# Designing a minibinder against a redoxin domain-containing protein

The target is a redoxin domain-containing protein: MVDVGDDAPDFTAPLADGDVGSFTLSEELGDEPLVLAFYPGAFTGVCTDEMCTFRDNLDAFEDVGATVYGVSVDTPFANNEFRDQNDLDFDLVSDSDKEAVEAFDVVDDDFAGFGYAVAKRSVFVLDADGEVTYKWVTDDPGVEPDYEEVEEAAAEAAD

The starting binder has 81 residues: GLFFDFPKANFKNKEEAQEYFLREMSYQFENYAKEDPSDRKAQFYFLENLLFLMRDRVKSGEIPQERYDEFVKLKEKYANQ

The two are predicted to dock like this:
């Protein structure tokens, strides 16, 4: 289980950045805090609301020098279409092999009874050294994070 | 949209949930996505994604191969529209 004060586990996954890139957490560390917003699935109502809220608030994260990534088990092709349809101005990490969701211990093993594993909705804030400084996880996919709380956590990690 | 909001869905079991999902995706295609290229793209990529995510459960036997094949047929049907 990953808690505040732990070093975030490293992982590598495809990156949906409008193309198909690669994301390795340890390569993104060093200069600014990272916000990792895990979500259960592209094209669902609550996930769309959440990602659009991060989009709408992206200036606040940029002002404190934090970078936002969405993380889900969706393929990069699905995540790129989700990103394009919602004009998301940040990149989505496609943890298709579930390396990140397992390492962060945020697997929902039975997404609403459909019988496949997804990410629990959660938010981790990492400082520039990769230490977890904020954690929020819900077992209820209908619950959204407290966006002001996440913004405050990102600002604190940047100081 | 393509997914229903399921935070409190009351399915009796996984088979019922999957049958409901097949029916609703077919309904949404025939009534909405068929006429809207953006919705059709979203449905296509969602089906591709769903098939990918089911693979481990098909291998384990938790999802029958026949169920997986039904989603493949649905994707192929809509890809040709």
């Amino acid at each position: 289980m990953v808690d505040v004060g732990d070093d975030a586990p490293d992982f590598t996954a495809p990156l949906a950045d409008g193309d198909v890139g690669s994301f390795t957490l340890s390569e993104e560390l060093g200069d600014e805090p990272l916000v990792l917003a895990f979500y259960p699935g592209a094209f669902t109502g609550v996930c769309t609301d959440e990602m659009c809220t991060f989009r709408d608030n992206l200036d606040a994260f940029e002002d404190v020098g934090a970078t936002v990534y969405g993380v889900s088990v969706d393929t990069p092709f699905a995540n790129n279409e989700f990103r394009d349809q919602n004009d998301l101005d940040f990149d989505l990490v496609s943890d298709s092999d579930k390396e990140a969701v397992e390492a962060f211990d945020v697997v929902d093993d039975d997404f609403a009874g459909f019988g496949y594993a997804v990410a629990k909705r959660s938010v981790f804030v990492l400082d520039a050294d990769g230490e977890v400084t904020y954690k929020w996880v819900t077992d209820d996919p209908g619950v959204e994070p407290d966006y002001e709380e996440v913004e405050e956590a990102a600002a604190e990690a940047a100081d | 949209g393509l997914f229903f909001d399921f935070p409190k869905a009351n399915f009796k079991n996984k088979e019922e949930a999957q049958e409901y999902f097949l029916r609703e995706m077919s309904y949404q295609f025939e009534n909405y996505a068929k006429e809207d290229p953006s919705d059709r793209k979203a449905q296509f990529y969602f089906l591709e994604n769903l098939l990918f995510l089911m693979r481990d459960r098909v291998k384990s036997g938790e999802i029958p191969q026949e169920r997986y094949d039904e989603f493949v047929k649905l994707k192929e049907k809509y890809a040709n529209q």

The site spans target loops around F43, T75 and F114, along with a helix carrying F77, E81 and Q85. Initially, the binder's helix 1 lies against target F114, while its helix 2 runs from target Q85 past D74 to Y116.

All structures here are computed, so read every outcome as a prediction rather than a measurement. Each mutant is built on, and compared with, the current lead, meaning the best design so far.

## The start of helix 2 and the N-terminal loop

Problem: Is predicted binding preserved in the S38R mutant?

Solution: Preserved and improved, so this becomes the current lead. Binder S38, in helix 2, already hydrogen-bonds to target Q85. Arginine still does so, but also rests against Q85 and bonds to its backbone. Its longer reach probably secures this end of the helix.

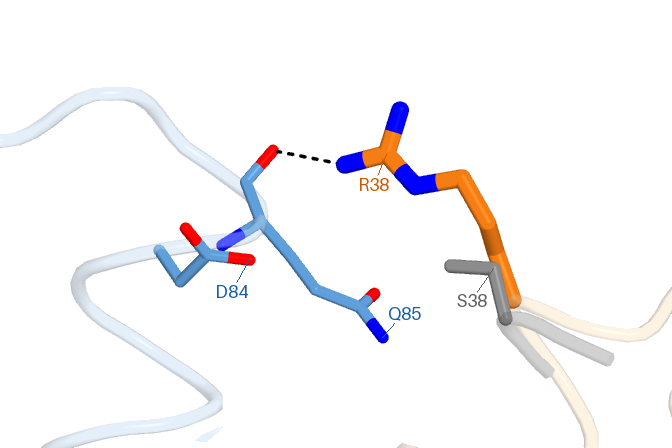
S38R beside target D84 and Q85, with the old side chain gray, the new one orange and target residues blue, as in all close-ups. Only one of the repeated predictions is pictured each time, with dashes for its possible hydrogen bonds; the text follows the consensus of the predictions, so the two can differ.

Problem: Do L2F in the N-terminal loop and K14A and F21M in helix 1 together tend to improve or spoil modelled binding?

Solution: They tend to improve it, and all three are kept. Binder L2 has no stable contact, whereas F2 lies against target F43. A14, like the lysine, only grazes the target, and M21 retains the contact with target F114. Binder F3 now meets target G45, and binder F4 pairs backbones with target F43. A better-seated loop may explain the gain, though no single mutation can be credited.

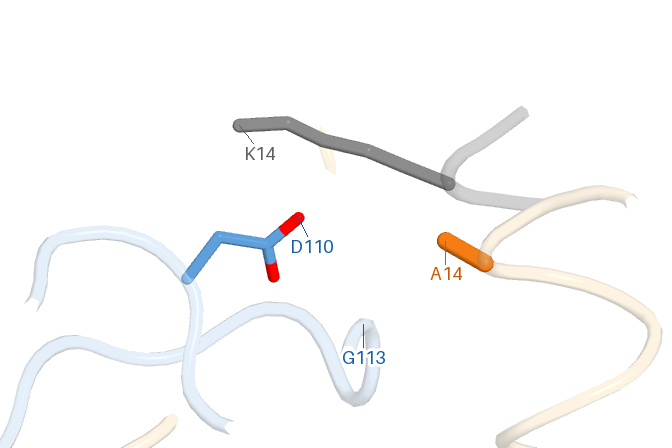
K14A with target D110 and G113.

Problem: Can I order the loop mutation F4H without expecting to lose binding?

Solution: No, binding likely drops sharply, and the lead stands. Binder F4 makes backbone hydrogen bonds with target F43 and G45 and leans on target F114. Histidine merely brushes target G45 and V46, and binder F2, F3 and F6 lose contacts too. The nonpolar ring seems to position the whole loop.

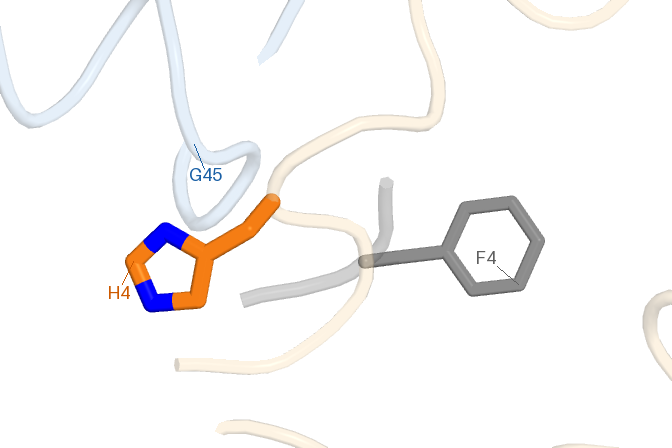
F4H near target G45, with the old binder overlaid on the new pose.

Problem: Is F6R, in the same loop, expected to increase affinity?

Solution: No; a decrease is expected, so F6 stays. Its ring nestles among target T44, F111 and F114. Arginine finds no lasting partner, the binder shifts, and its residues 2 to 4 lose contacts. This largely nonpolar patch probably offers little to compensate a charge.

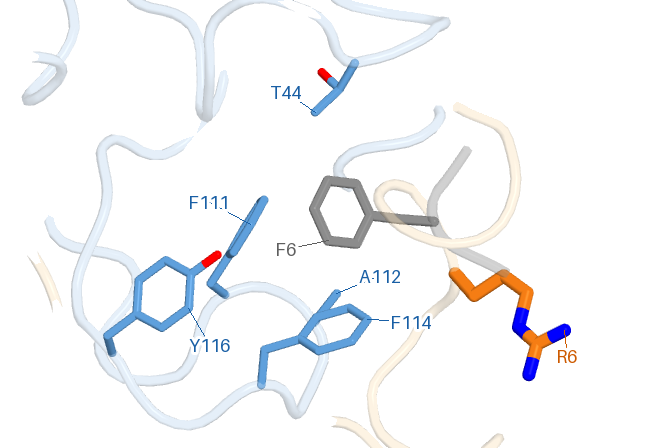
F6R with target T44, F111, A112, F114 and Y116.

## Along helix 2

Problem: Identify the impact of L53F on predicted binding strength.

Solution: It decreases greatly, and leucine is retained. Binder L53 sits against target V73 and Y116. Phenylalanine keeps both and adds target D74, yet binder R38 and A42 lose contacts with distant target Q85. The larger ring may nudge the helix out of place.

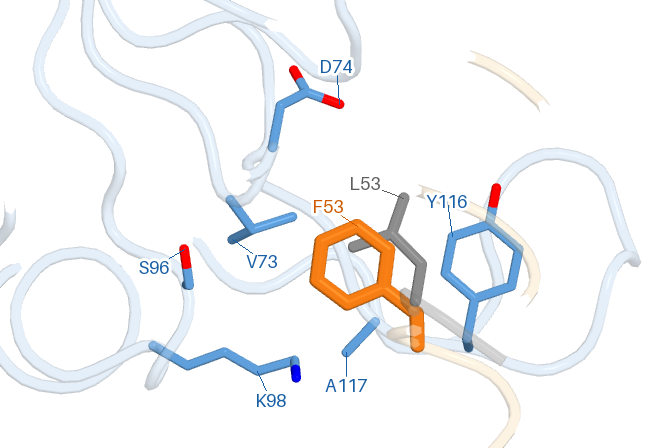
L53F among target V73, D74, S96, K98, Y116 and A117.

Problem: May I ask whether A42F with R57Y, both in helix 2, reduces the binder's predicted hold?

Solution: Yes, the hold is much reduced, and neither is kept. Binder F42 touches target F43 and Q85, as alanine does. Binder Y57 trades arginine's hydrogen bond to the target D109 backbone for one to A117, plus contact with Y116. Binder F2 and F4 lose their links to target F43. Crowding at position 42 is plausible, but either mutation could be responsible.

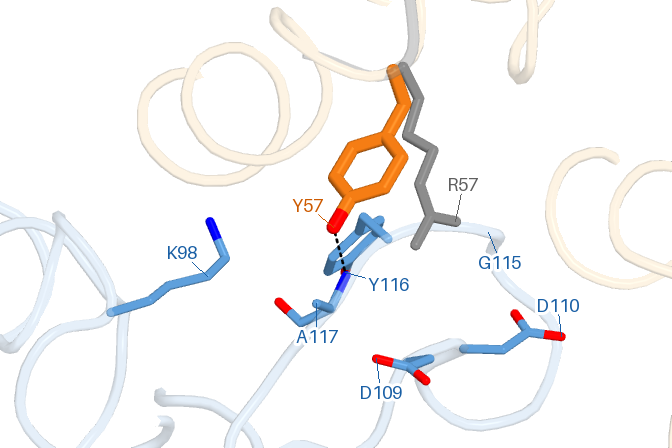
R57Y with target K98, D109, D110, G115, Y116 and A117.

Problem: Is modelled binding preserved with F11H in the loop and F52Y in helix 2?

Solution: No, it is reduced, and the lead is unchanged. Binder H11 gives up phenylalanine's contact with target F114. Binder Y52 stays on target T75 and S96 and adds a hydrogen bond to D97. That bond apparently fails to offset the losses, which include binder F4's backbone bond to target G45.

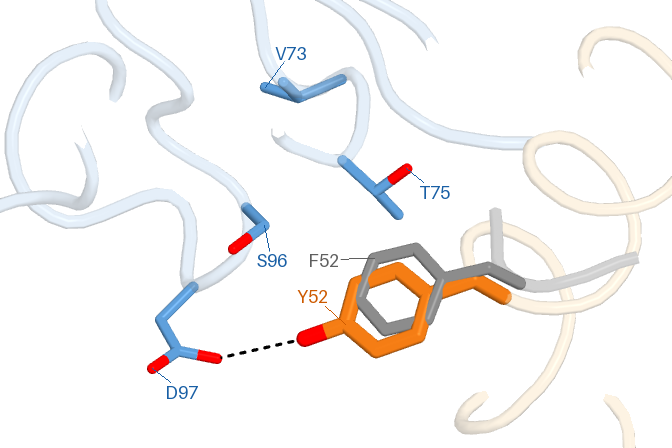
F52Y with target V73, T75, S96 and D97.

## Charged and polar positions

Problem: Please tell me whether F3R and F11P in the loop, with K41R in helix 2, tend to improve or spoil predicted binding.

Solution: They tend to improve it, giving a new lead. Binder F3 simply rests on target T44 and G45, while R3 bonds to the G45 backbone and forms a salt bridge with target D49. Binder R41 extends lysine's salt bridge with target E81 to D84 as well. Binder P11 leaves target F114 and only skims A112, so that aromatic contact is dispensable here. The new charge pairs are a plausible, unisolated cause.

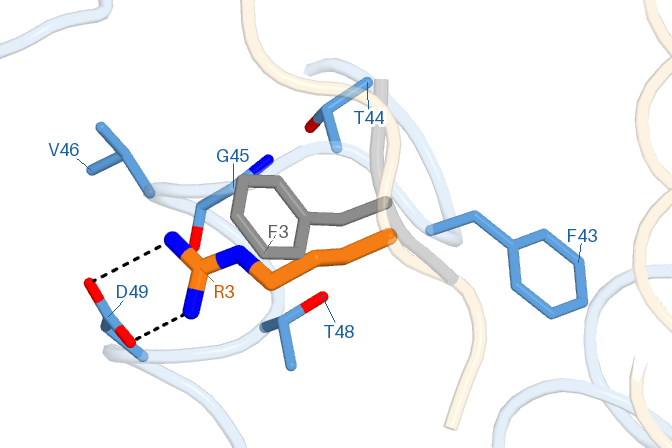
F3R with target F43, T44, G45, V46, T48 and D49.

Problem: Can I order A42D with N49S, both in helix 2, and expect to keep binding?

Solution: No, binding likely falls steeply, so both are dropped. Binder D42 gains a hydrogen bond to target Q85 but puts negative charge near target E81. Binder S49 keeps asparagine's hydrogen bonds to target D74 and T75 but no longer reaches A78. Repulsion and looser packing may both contribute.

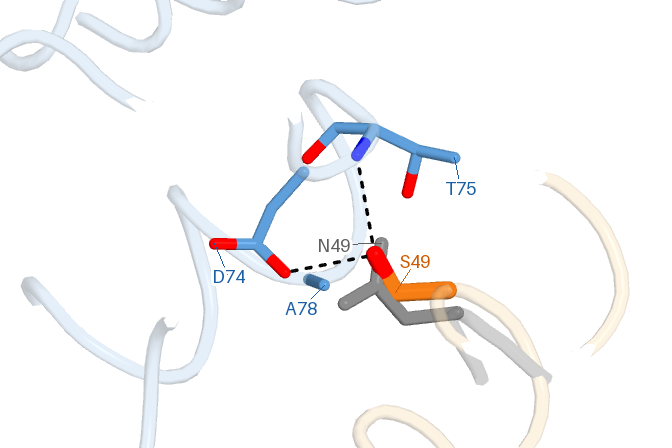
N49S with target D74, T75 and A78.

Problem: Is E76D, in helix 3, expected to increase affinity?

Solution: No; essentially no change is expected, and the lead keeps E76. Neither side chain has a persistent target contact, so shortening it while preserving its charge presumably matters little.

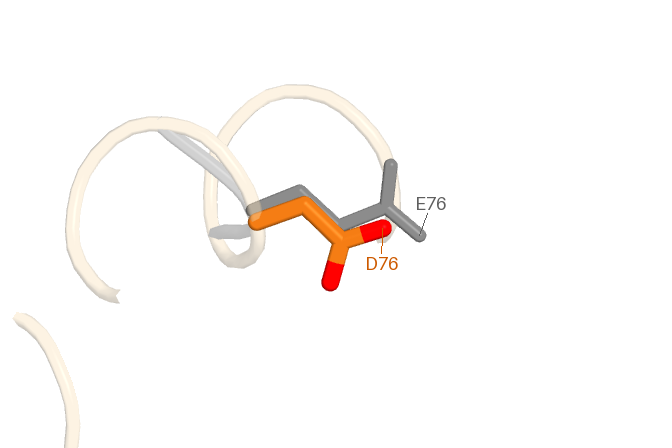
E76D, with no target residue near enough to draw.

Problem: Identify the predicted impact of restoring three original residues with F2L, R3F and R41K.

Solution: Binding strength decreases greatly, so the lead stays. Binder L2 lets go of target F43. Binder F3 takes up that contact but forfeits arginine's links to target G45 and D49. Binder K41 bridges to target E81 but not D84. This supports F2, R3 and R41 as a group without separating their contributions.

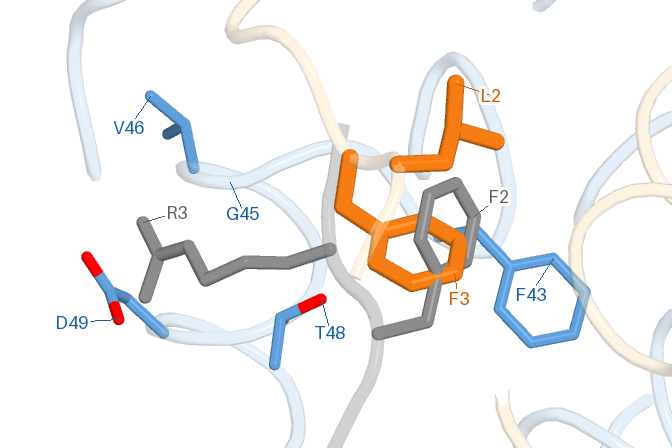
R3F and F2L with target F43, G45, V46, T48 and D49.

## The aromatic patches and their neighbours

Problem: If you don't mind my asking, does M21V in helix 1 reduce the predicted hold?

Solution: No, the hold is about the same, and methionine remains. Both side chains touch target F114. Binder Q18 gains packing there while binder F4 loses it. Position 21 seems to accept nonpolar residues of different sizes.

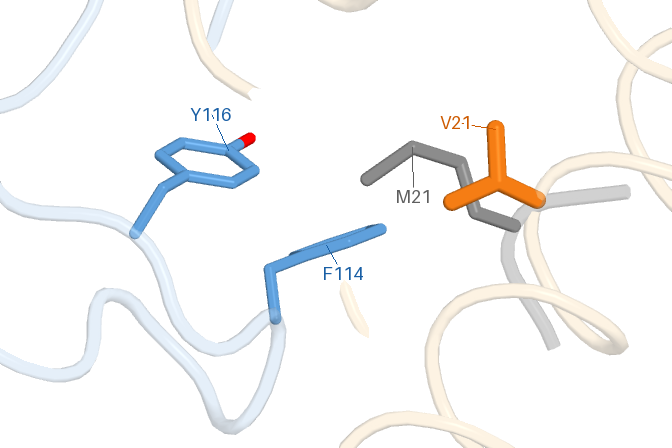
M21V with target F114 and Y116.

Problem: Is predicted binding preserved with F6E in the loop and R41H and L53V in helix 2?

Solution: No, it is greatly reduced, and none is adopted. Binder F6 contacts target T44, F111, A112 and F114, whereas E6 only grazes F111 and P141. Binder H41 loses both salt bridges, and binder V53 keeps target Y116 but loses V73. Blame cannot be divided, although position 6 again loses its packing when charged.

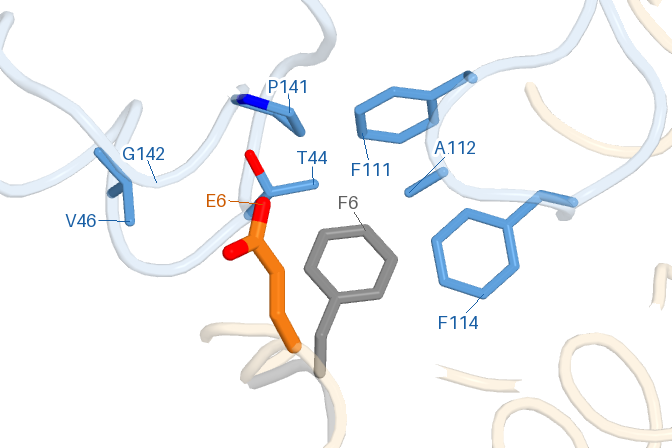
F6E with target T44, V46, F111, A112, F114, P141 and G142.

Problem: Would F46H and R55E, both in helix 2, tend to improve or spoil computed binding?

Solution: They tend to spoil it, so neither carries forward. Binder H46 still touches target F43, as phenylalanine does. Binder E55 removes arginine's like-charge encounter with target K98 but finds no regular partner. These contacts do not explain the decline well; perhaps the more polar histidine suits target F43 less.

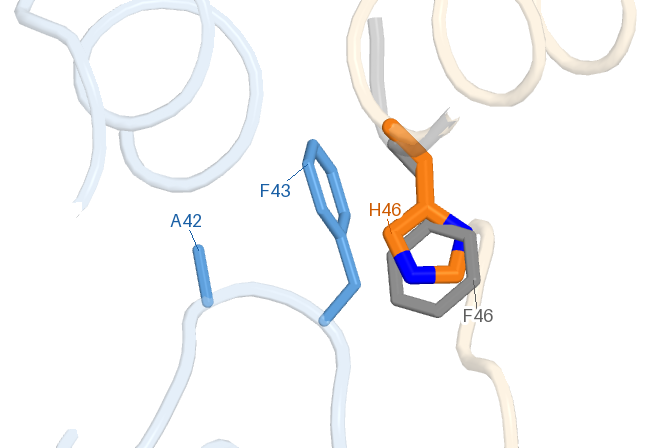
F46H with target A42 and F43.

Problem: Can I order F4T in the loop with M21E in helix 1 without worrying about predicted binding?

Solution: No, binding likely drops a long way, and the lead stands. The mutant cannot be placed reliably on the target, so its contacts are unknown. Binder F4 and M21 both touch target F114 in the lead, and a small polar residue and an acid probably suit that ring poorly.

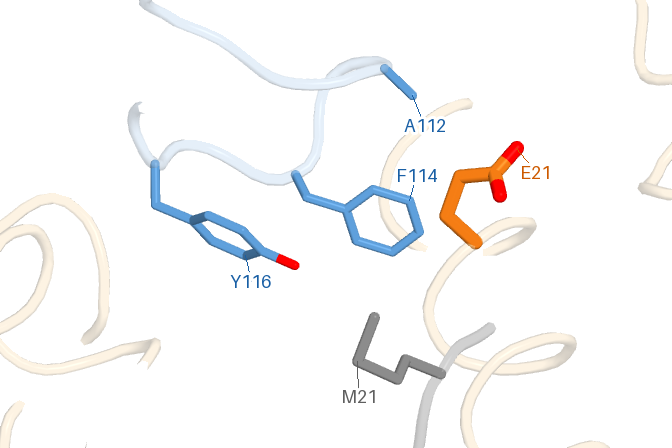
M21E with target A112, F114 and Y116, the mutant overlaid on the earlier design's pose.

Problem: Are P7L in the loop and A17G in helix 1 together expected to increase affinity?

Solution: Yes, an increase is expected, and both are kept. Binder P7 has no stable contact, but L7 settles against target V46. Binder G17 only brushes target G113 and F114, where alanine presses on F114. Meanwhile, binder R3, F6 and A9 gain contacts with target T48, P141 and F114, respectively. Either mutation might help the loop lie closer.

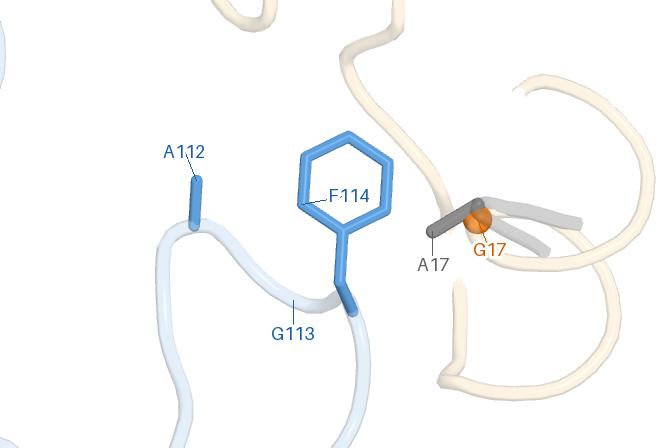
A17G with target A112, G113 and F114.

## What this target wants

This last mutant is the best overall, with a confidently modelled interface and far better predicted binding than the start. It carries L2F, F3R, P7L, F11P, K14A, A17G, F21M, S38R and K41R.

Its sequence is: GFRFDFLKANPKNAEEGQEYMLREMSYQFENYAKEDPRDRRAQFYFLENLLFLMRDRVKSGEIPQERYDEFVKLKEKYANQ

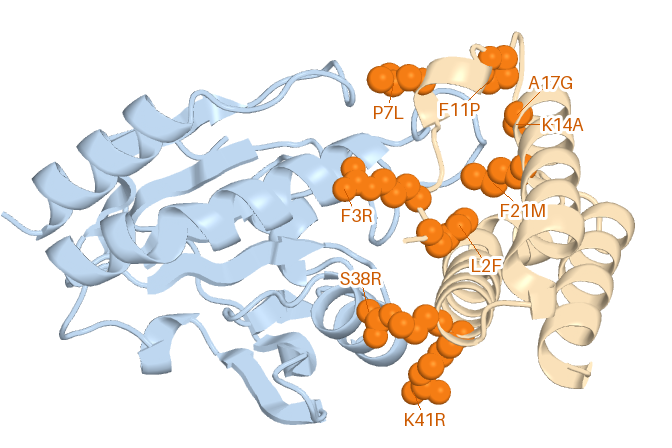
The final complex, with the target pale blue, the binder pale orange and side chains that differ from the start as orange spheres.

The predictions favor a largely nonpolar N-terminal loop over target F43 to V46 and F111 to F114. Binder F4 and F6 have the clearest support, while F2 and L7 are supported only in combinations. Position 21 accepts methionine or valine against target F114.

Along helix 2, they favor L53 against target V73 and Y116, and R38 at target Q85. Grouped mutations also support R41 opposite target E81 and, in the loop, R3 opposite target D49. Binder A42, F46, N49, F52 and R57 are best retained, though none is tested alone, and Y45 covers target F77 throughout without being varied.

The predictions argue against polar replacements at binder position 4, charge at 6, extra bulk at 53 and, more tentatively, a large or acidic residue at 42. An added contact is favored only when the rest of the interface stays well seated.